# Recognition of Small Archaeal Modifier Protein 2 by an Antibody Fv

The target is small archaeal modifier protein 2, a ubiquitin-like protein from Methanosarcinaceae. The site combines a short acidic helix, the loops on either side and neighboring strands. All structures and binding effects described here are predicted by computation rather than measured in a laboratory.

Target sequence: MSKKVHVRIQAGALCGAMEEISEQTVEIGENLTYENLLDILGINDGTVIVLNEGNAVPLDGIISSDKLTVMRVVSGG

Starting Fv: VH: QVQLVESGGGVVQPGRSLRLSCAASGFTFSEYFMHWVRQAPGKGLEWVAVILKRGNPQYYTDSVKGRFTISRDNSKNTLYLQMNTLRAEDTAVYYCAREKREITDGRLLTDTVWGKGTTVTVSS VL: DIQMTQSPSSLSASVGDRVTITCRASQSVIYALNWYQQKPGKAPKLLIYAADRLQSGVPSRFSGSGSGTDFTLTISSLQPEDFATYYCQQVLNIMWTFGGGTKVEIK

In silico complex, binder last:
């Protein structure tokens, strides 16, 4: 059974010149980790944190919500 | 250089099993998503399955769920497709393909590399 | 899942013609759209990735355009080696889907 996760990617997390917030719905199977999701999105996990309702989550955790935010934590790399 | 070489195809009767292999070289296999795609004679391309870098999770197209199992051995740089309970409609050329997903300049870039294919024929 | 509708399913053209092929996604794939060329008995060859990026070694007569749901592959001046079948592919979702293909035949 597939699961849909709505991901809000703040512009800095895309590692580019884009300043707009990107939103995507990712259709995934169950028991996916946050780092698996970042791999699907093509985002380097060393440069971002994932927020579940504003709270940072450990990347090796199983995704437990249907709405997430990805934001950059290191400017300039 | 990057290479993907499929093997294990053949002619089999309906209800039988085959195991396909895809040998990878020239890249760090464990960093890639791996896919199987098939093409029936005279038909278009049909995605079959994907396996994520760590060997899980796996996803399948509906017509093969419960019959096919995708797996990988990262220590041997090899991708597998176990095909059980084969049907005539599984007759196709089977390709393996690698995928690395990366955002650059605000775009998801995922160029792909494909193998040459291996032919599976299911007939009575 | 994301359905890819490709048109036309076939076309006849002469060497030197400008050829356009379209692909529509059932929902936005942003720029996550590849184009392939396939000749009989061969694996698909990637031509265009990320909607409009030319793969290394592909002639500049090939170009891609579009974003979101509507995409176009253009061959500016058809050459004898370009008679083949062309496929679009969405890669936003890791459960890939392909268009039905466009067979380009000699007129």
């Amino acid at each position: 059974m597939s699961k849909k996760v709505h991901v809000r990617i703040q512009a800095g997390a895309l590692c580019g010149a884009m300043e707009e917030i990107s939103e995507q719905t990712v259709e995934i199977g169950e028991n996916l980790t946050y780092e698996n999701l970042l791999d699907i999105l093509g985002i380097n996990d060393g440069t971002v944190i994932v927020l579940n309702e504003g709270n940072a989550v450990p990347l090796d955790g199983i995704i437990s919500s249907d709405k997430l935010t990805v934001m950059r934590v290191v400017s300039g790399g | 250089q990057v290479q993907l070489v499929e093997s294990g195809g053949g002619v089999v009767q309906p209800g039988r099993s085959l195991r396909l292999s895809c040998a990878a070289s020239g890249f760090t296999f464990s960093e890639y998503f791996m896919h199987w795609v098939r093409q029936a004679p005279g038909k278009g391309l049909e995605w079959v399955a994907v396996i994520l870098k760590r060997g899980n999770p796996q996803y399948y197209t509906d017509s093969v769920k419960g019959r096919f199992t995708i797996s990988r051995d990262n220590s041997k740089n090899t991708l597998y497709l176990q095909m059980n309970t084969l049907r005539a409609e599984d007759t196709a050329v089977y390709y393996c393909a690698r995928e690395k997903r990366e955002i650059t300049d605000g775009r998801l870039l995922t160029d792909t590399v494909w193998g040459k294919g291996t032919t599976v024929t299911v007939s009575s | 899942d994301i359905q890819m509708t490709q048109s036309p399913s076939s076309l006849s053209a002469s060497v030197g013609d400008r050829v356009t092929i379209t692909c529509r996604a059932s929902q936005s794939v942003i720029y996550a759209l590849n184009w392939y060329q396939q000749k009989p008995g061969k694996a698909p060859k990637l031509l265009i990735y990320a909607a409009d990026r030319l793969q290394s070694g592909v002639p500049s007569r090939f170009s891609g355009s579009g974003s979101g749901t509507d995409f176009t592959l253009t061959i500016s001046s058809l050459q004898p080696e370009d008679f083949a079948t062309y496929y679009c592919q969405q890669v936003l979702n890791i459960m890939w889907t392909f268009g039905g293909g466009t067979k380009v035949e000699i007129k």

Residues are numbered sequentially along each chain. Binder residues are marked heavy-chain or light-chain, and unmarked residues belong to the target.

Initially, heavy-chain F33, L52 and R101 and light-chain I94 surround I40 on the helix, while heavy-chain K53 and R54 form salt bridges with D39 and E35. Each design modifies the working design, the best one so far.

## Heavy-chain F33->M, R54->Y and R101->T, light-chain N93->E

These mutations are expected to lower affinity sharply. No reliable complex emerges, so the cause is uncertain. Heavy-chain F33 loses the ring that covers D39 and I40, heavy-chain R54 its charge opposite E35, and heavy-chain R101 its reach toward the I40 backbone. Light-chain E93 also puts an acid near E27.

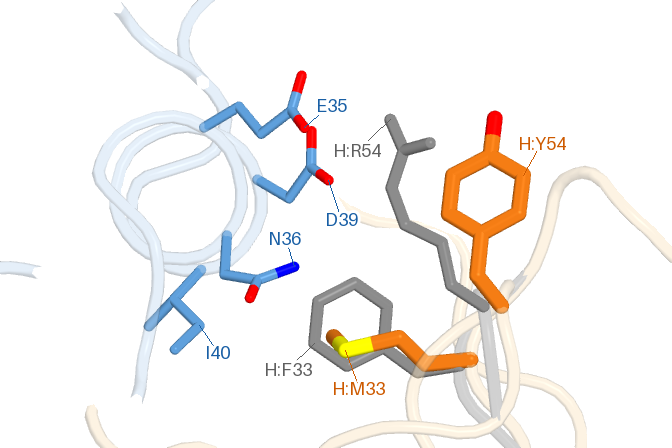
Heavy-chain R54->Y and F33->M overlaid on the earlier pose near E35, D39 and I40, with old side chains gray, new ones orange and target residues blue. These views use one predicted model apiece and draw its polar contacts as dashes; the description keeps to bonds found in a majority of the models.

## Heavy-chain F33->Y, L52->V and L108->I, light-chain I94->V

This set leaves the predicted hold far looser, with no dependable placement on the target. Although each change is conservative, heavy-chain F33 and L52 and light-chain I94 all touch I40, so their combined fit may tolerate little reshaping. Heavy-chain L108 only grazes L41 and G42.

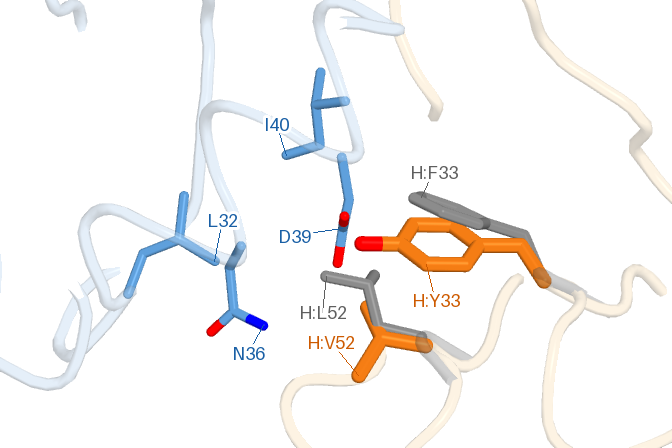
Heavy-chain F33->Y and L52->V overlaid on the earlier pose near N36, D39 and I40.

## Heavy-chain R54->N

In simulations, this variant is predicted to bind about as favorably as the working design. The CDR-H2 salt bridge with E35 disappears, and asparagine finds no lasting partner. The bridge seems to contribute little, as is common for ion pairs that compete with water. The starting design stays.

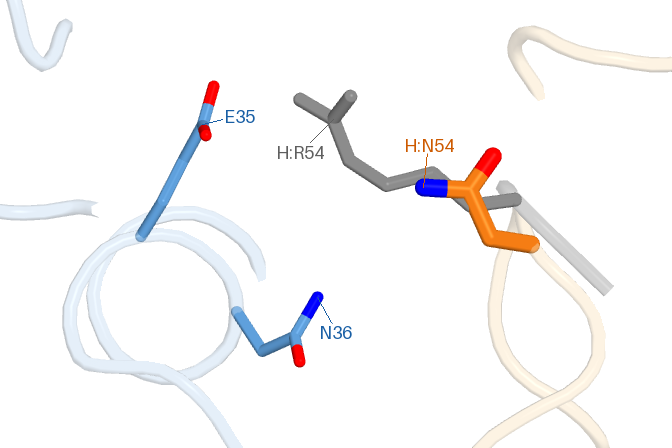
Heavy-chain R54->N beside E35 and N36.

## Heavy-chain L52->I, K53->Y, R101->D and G106->R

A large loss of affinity is expected from these mutations, and the complex cannot be modelled reliably. Heavy-chain K53 gives up the charge that pairs with D39, while heavy-chain D101 brings an acid to the helix end, where backbone carbonyls generally favor positive charge. Changes at heavy-chain L52, against N36 and I40, and G106, near L14, may also contribute.

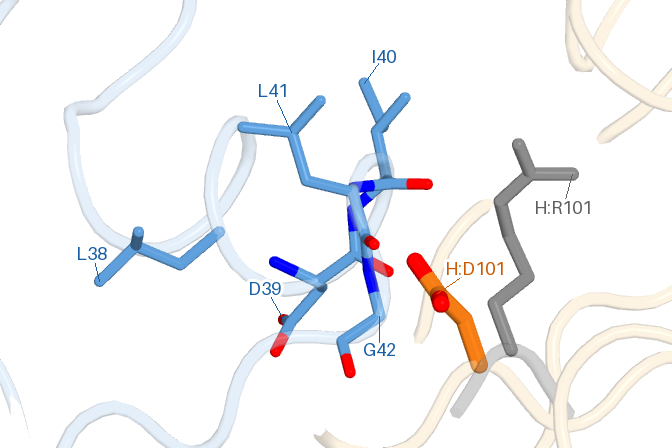
Heavy-chain R101->D overlaid on the earlier pose near D39, I40 and G42.

## Heavy-chain F33->L, K53->A, R101->A and I103->T

Together these loosen the modelled hold greatly, leaving the binding orientation unresolved. Every side chain shrinks, probably stripping cover from D39, I40, L14 and L41. The alanines can supply neither the D39 salt bridge nor the side-chain hydrogen bond to the I40 backbone.

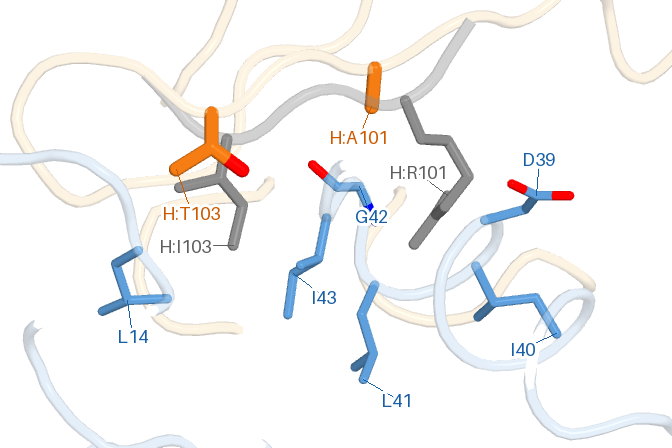
Heavy-chain R101->A and I103->T overlaid on the earlier pose near L14, I40 and L41.

## Heavy-chain I103->R

This variant is predicted to bind more favorably than the working design. Isoleucine at this CDR-H3 position rests against L14 and L41 and shares a backbone hydrogen bond with G42. Arginine keeps that bond and the L14 contact, lies along G42, and adds hydrogen bonds to Q24 and the L41 backbone. A long side chain tipped with donors appears to suit this partly polar surface. Light-chain L92 also settles against Q24. This becomes the working design.

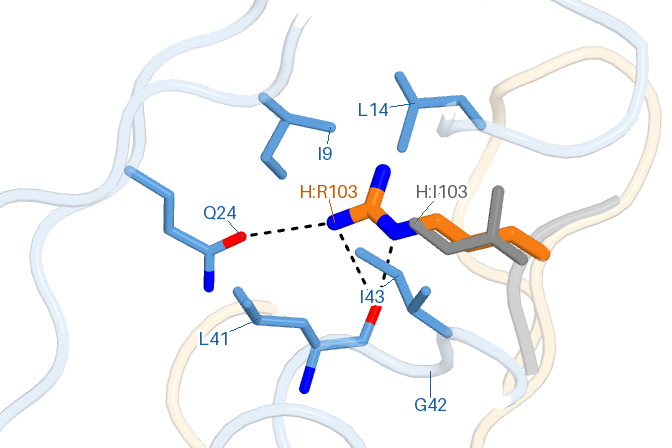
Heavy-chain I103->R among L14, Q24, L41 and G42.

## Heavy-chain R54->K

This mutation is expected to leave affinity essentially intact. Arginine here touches E35 and pairs with both E35 and D39, whereas lysine keeps only the E35 bridge. As with asparagine, the lost contacts seem to matter little. The working design retains arginine.

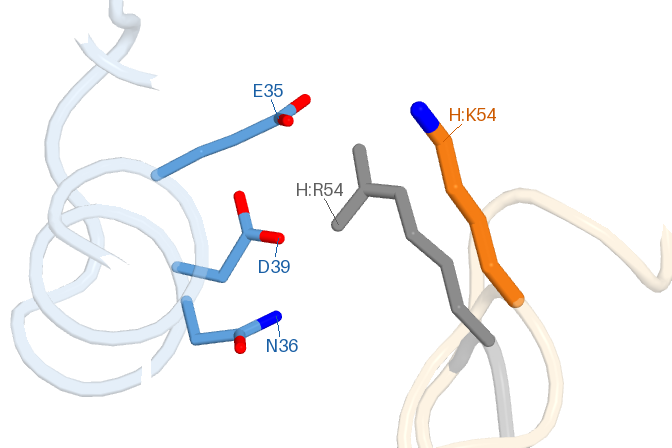
Heavy-chain R54->K beside E35 and D39.

## Heavy-chain L52->T, Y59->L, R101->I and T104->N

The predicted hold becomes much looser, and no trustworthy arrangement is found. The new side chains at heavy-chain 59 and 101 cannot donate the hydrogen bonds their predecessors make to the G29 and I40 backbones. Heavy-chain T52 offers less nonpolar surface to I40, while heavy-chain T104 only brushes C15 beforehand. Individual effects cannot be separated.

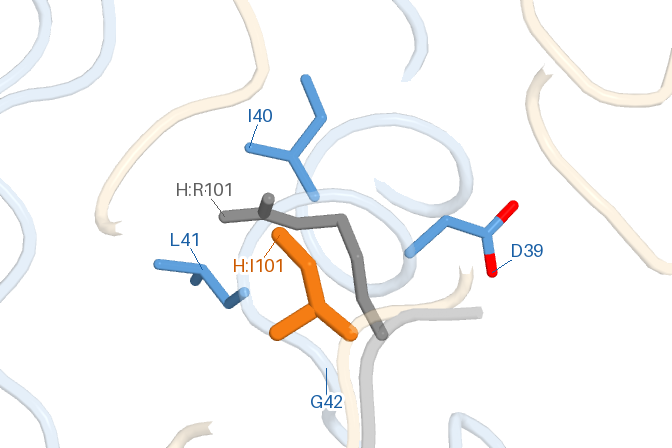
Heavy-chain R101->I overlaid on the earlier pose near D39, I40 and L41.

## Light-chain M95->F

In simulations, this variant is predicted to bind better than the working design. Methionine in CDR-L3 touches E27, while phenylalanine spans both E27 and I28. The broad, rigid ring probably covers this strand more completely, outweighing a new close approach between the like charges of light-chain D1 and E27. The mutation is carried forward.

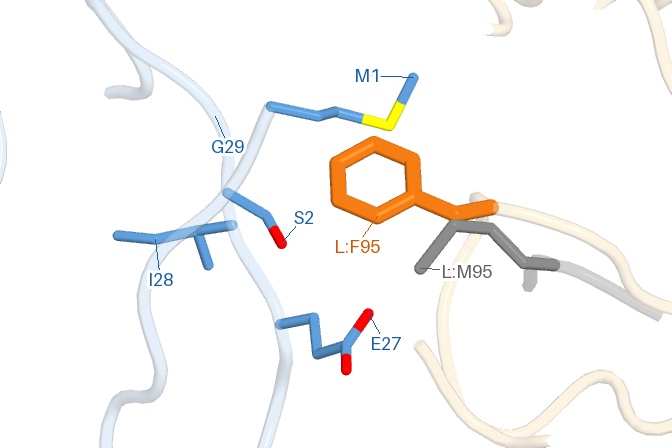
Light-chain M95->F beside E27 and I28.

## Heavy-chain E102->Q, R103->Q and D105->G, light-chain F95->L

This combination is expected to reduce affinity greatly. Heavy-chain Q103 keeps the backbone contacts at L41 and G42 but loses the bond to Q24. Light-chain L95 makes no steady contact, and heavy-chain Y59 leaves L32. These losses are plausible causes, since heavy-chain positions 102 and 105 have little or no target contact either way.

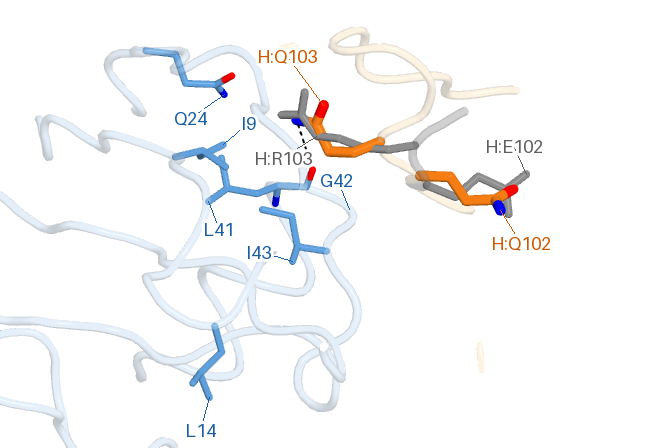
Heavy-chain R103->Q and E102->Q near Q24, L41 and G42.

## Heavy-chain R103->Y

Tyrosine leaves the computed hold looser than in the working design. It contacts I9, G42 and I43, hydrogen bonds to S22 and preserves the backbone bond with G42. However, arginine's bonds to Q24 and the L41 backbone are gone, which suggests they are worth more than the added aromatic packing.

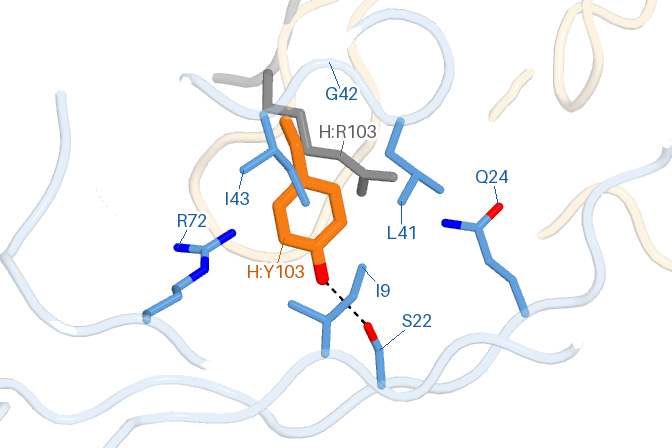
Heavy-chain R103->Y among I9, S22, Q24, G42 and I43.

## Heavy-chain R54->D, Y59->G and L108->N, light-chain F95->G

The modelled variant binds far less favorably. The glycines remove rings that cover E27, I28, G29 and L32, along with a hydrogen bond to the E30 backbone. Heavy-chain D54 trades the E35 bridge for a bond to N36, and heavy-chain N108 remains marginal. The Fv shifts, and new CDR-H2 hydrogen bonds to G29, N31 and N36 apparently cannot compensate.

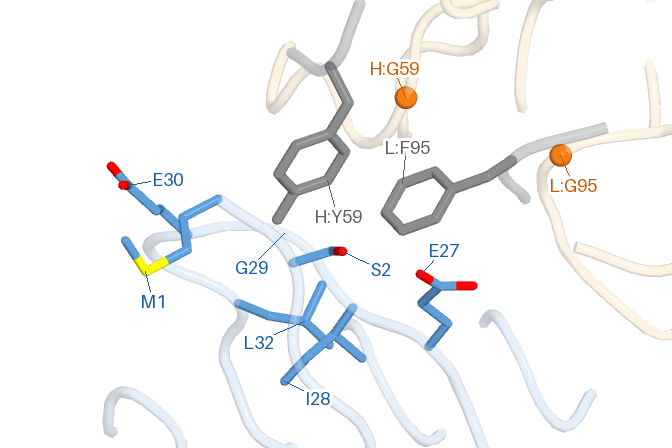
Light-chain F95->G and heavy-chain Y59->G near E27, I28, G29 and L32.

## Light-chain F95->L

On its own, this mutation is expected to lower affinity. Leucine touches E27 but misses I28, just as methionine does. The comparison suggests that hydrophobicity alone is insufficient and that the ring's wider coverage matters. Phenylalanine stays.

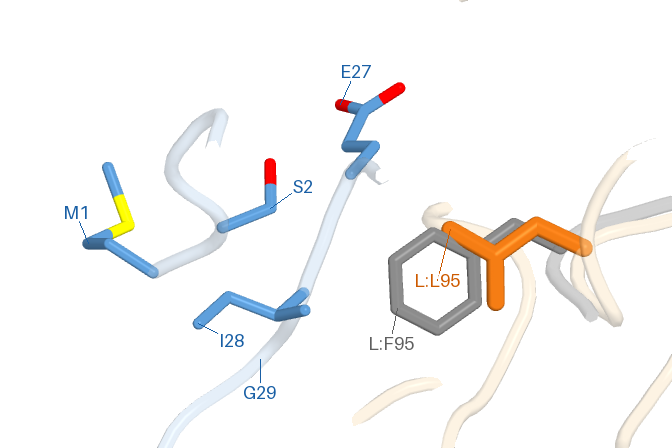
Light-chain F95->L beside E27 and I28.

## Light-chain L92->R

This change loosens the predicted hold. Leucine lies lightly against Q24, T25 and I40, while arginine gains an E20 salt bridge and a Q24 hydrogen bond. But the Fv moves: heavy-chain R103 loses its bonds to Q24 and G42, and light-chain I30 leaves Q24. The new contacts seem to come at the expense of better ones.

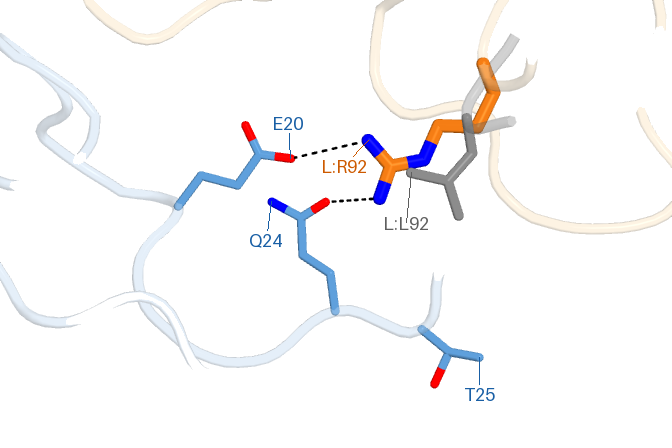
Light-chain L92->R near E20, Q24 and T25.

## Heavy-chain K53->A and R54->G, light-chain L92->R and I94->V

In simulations, this variant is predicted to bind much less favorably and has no well-defined position. The heavy-chain mutations remove the charges facing D39 and E35, and light-chain V94 shortens a side chain touching I40. These changes probably compound the penalty already predicted for light-chain R92.

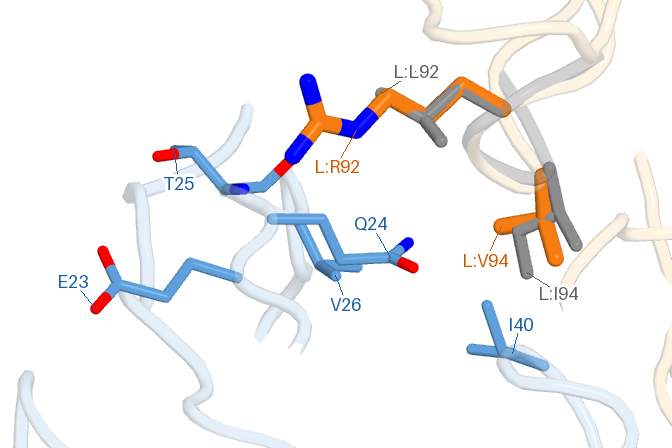
Light-chain L92->R and I94->V overlaid on the earlier pose near Q24, T25 and I40.

## Heavy-chain R54->K, R101->H, T104->V and D105->G

These mutations are expected to raise affinity. Heavy-chain K54 keeps the E35 bridge, and heavy-chain H101 still touches I40 without arginine's hydrogen bond. Heavy-chain positions 104 and 105 have no steady target contact before or after. Elsewhere, heavy-chain L108 closes onto L41, and the like-charge contact between light-chain D1 and E27 disappears.

CDR-H3 may sit better or benefit from losing an acid near an acidic target, but the contacts identify no single cause. Only the lysine has been tried alone, with little effect. All four mutations enter the working design.

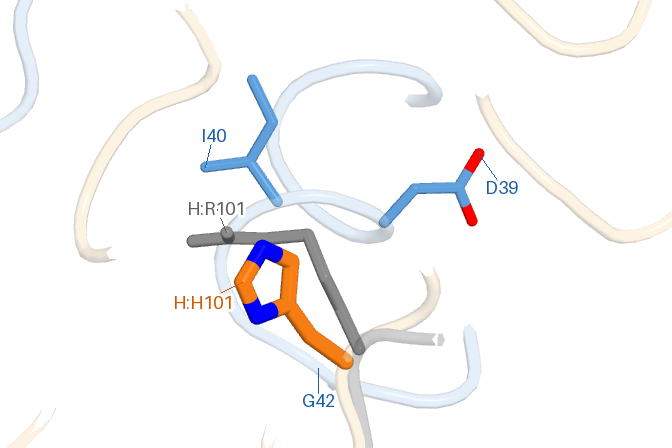
Heavy-chain R101->H beside D39, I40 and G42.

## Heavy-chain F33->H, P57->N, H101->F and L108->M

This set leaves the modelled hold far looser, with no reliable complex to inspect. It alters both heavy-chain rings touching I40, the proline against L32 and the leucine against L41. Added polarity at heavy-chain 33 and 57 may suit those nonpolar partners poorly.

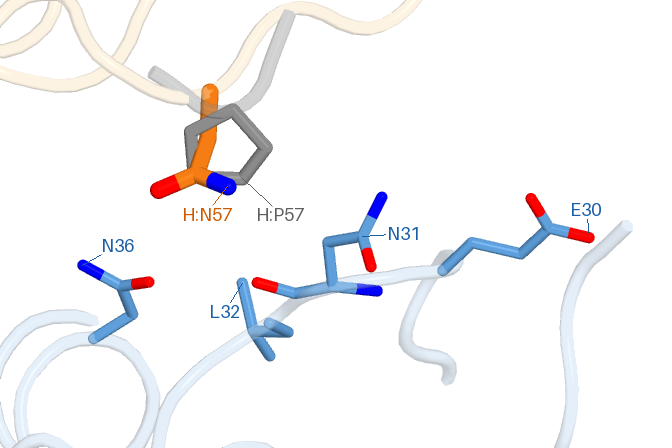
Heavy-chain P57->N overlaid on the earlier pose near N31, L32 and N36.

## Heavy-chain L52->F, P57->F and L108->I, light-chain L92->I

The modelled variant binds far less favorably than the working design. The new rings spread across N31, L32, N36 and I40, and light-chain I92 adds a backbone hydrogen bond to Q24. However, heavy-chain I108 withdraws from L41, and heavy-chain H101 exchanges packing for a hydrogen bond at I40. Bonds from heavy-chain Y59 to E30 and light-chain N93 to E27 also vanish. Extra bulk may displace these neighbors.

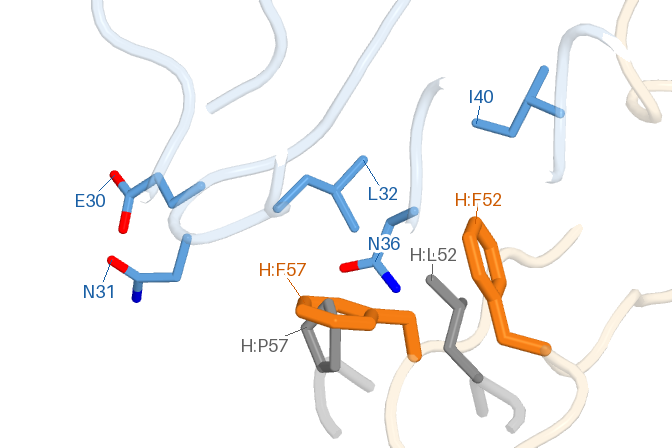
Heavy-chain P57->F and L52->F near N31, L32, N36 and I40.

## What the target asks of a binder

The best design carries heavy-chain R54->K, R101->H, I103->R, T104->V and D105->G with light-chain M95->F. It has a confidently modelled interface and is predicted to bind far better than the starting Fv.

Final Fv: VH: QVQLVESGGGVVQPGRSLRLSCAASGFTFSEYFMHWVRQAPGKGLEWVAVILKKGNPQYYTDSVKGRFTISRDNSKNTLYLQMNTLRAEDTAVYYCAREKHERVGGRLLTDTVWGKGTTVTVSS VL: DIQMTQSPSSLSASVGDRVTITCRASQSVIYALNWYQQKPGKAPKLLIYAADRLQSGVPSRFSGSGSGTDFTLTISSLQPEDFATYYCQQVLNIFWTFGGGTKVEIK

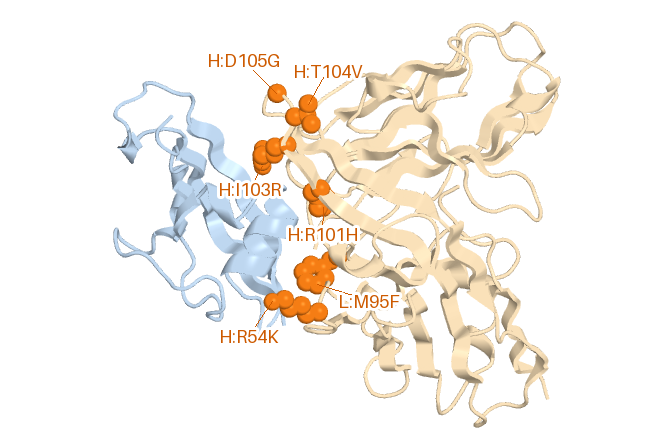
The final complex, with the target pale blue, the binder pale orange and side chains that differ from the start as orange spheres.

The predictions most clearly favor a long hydrogen-bond donor, arginine, at heavy-chain 103, engaging Q24, L41 and G42, and an aromatic ring at light-chain 95, covering E27 and I28.

They also support preserving the cluster of heavy-chain F33 and H101 and light-chain I94 around I40, the positive charge of heavy-chain K53 opposite D39, and heavy-chain L108 against L41. Heavy-chain L52, P57 and Y59 supply packing from G29 to N36, with the tyrosine also bonding to the target backbone. Evidence for these positions is less direct because they change only in groups. Heavy-chain 54 is more tolerant, accepting arginine, lysine or asparagine.

The predictions disfavor tyrosine at heavy-chain 103, leucine at light-chain 95 and arginine at light-chain 92, as well as combinations that strip or crowd the side chains around the helix. New contacts tend to help when the established ones survive alongside them.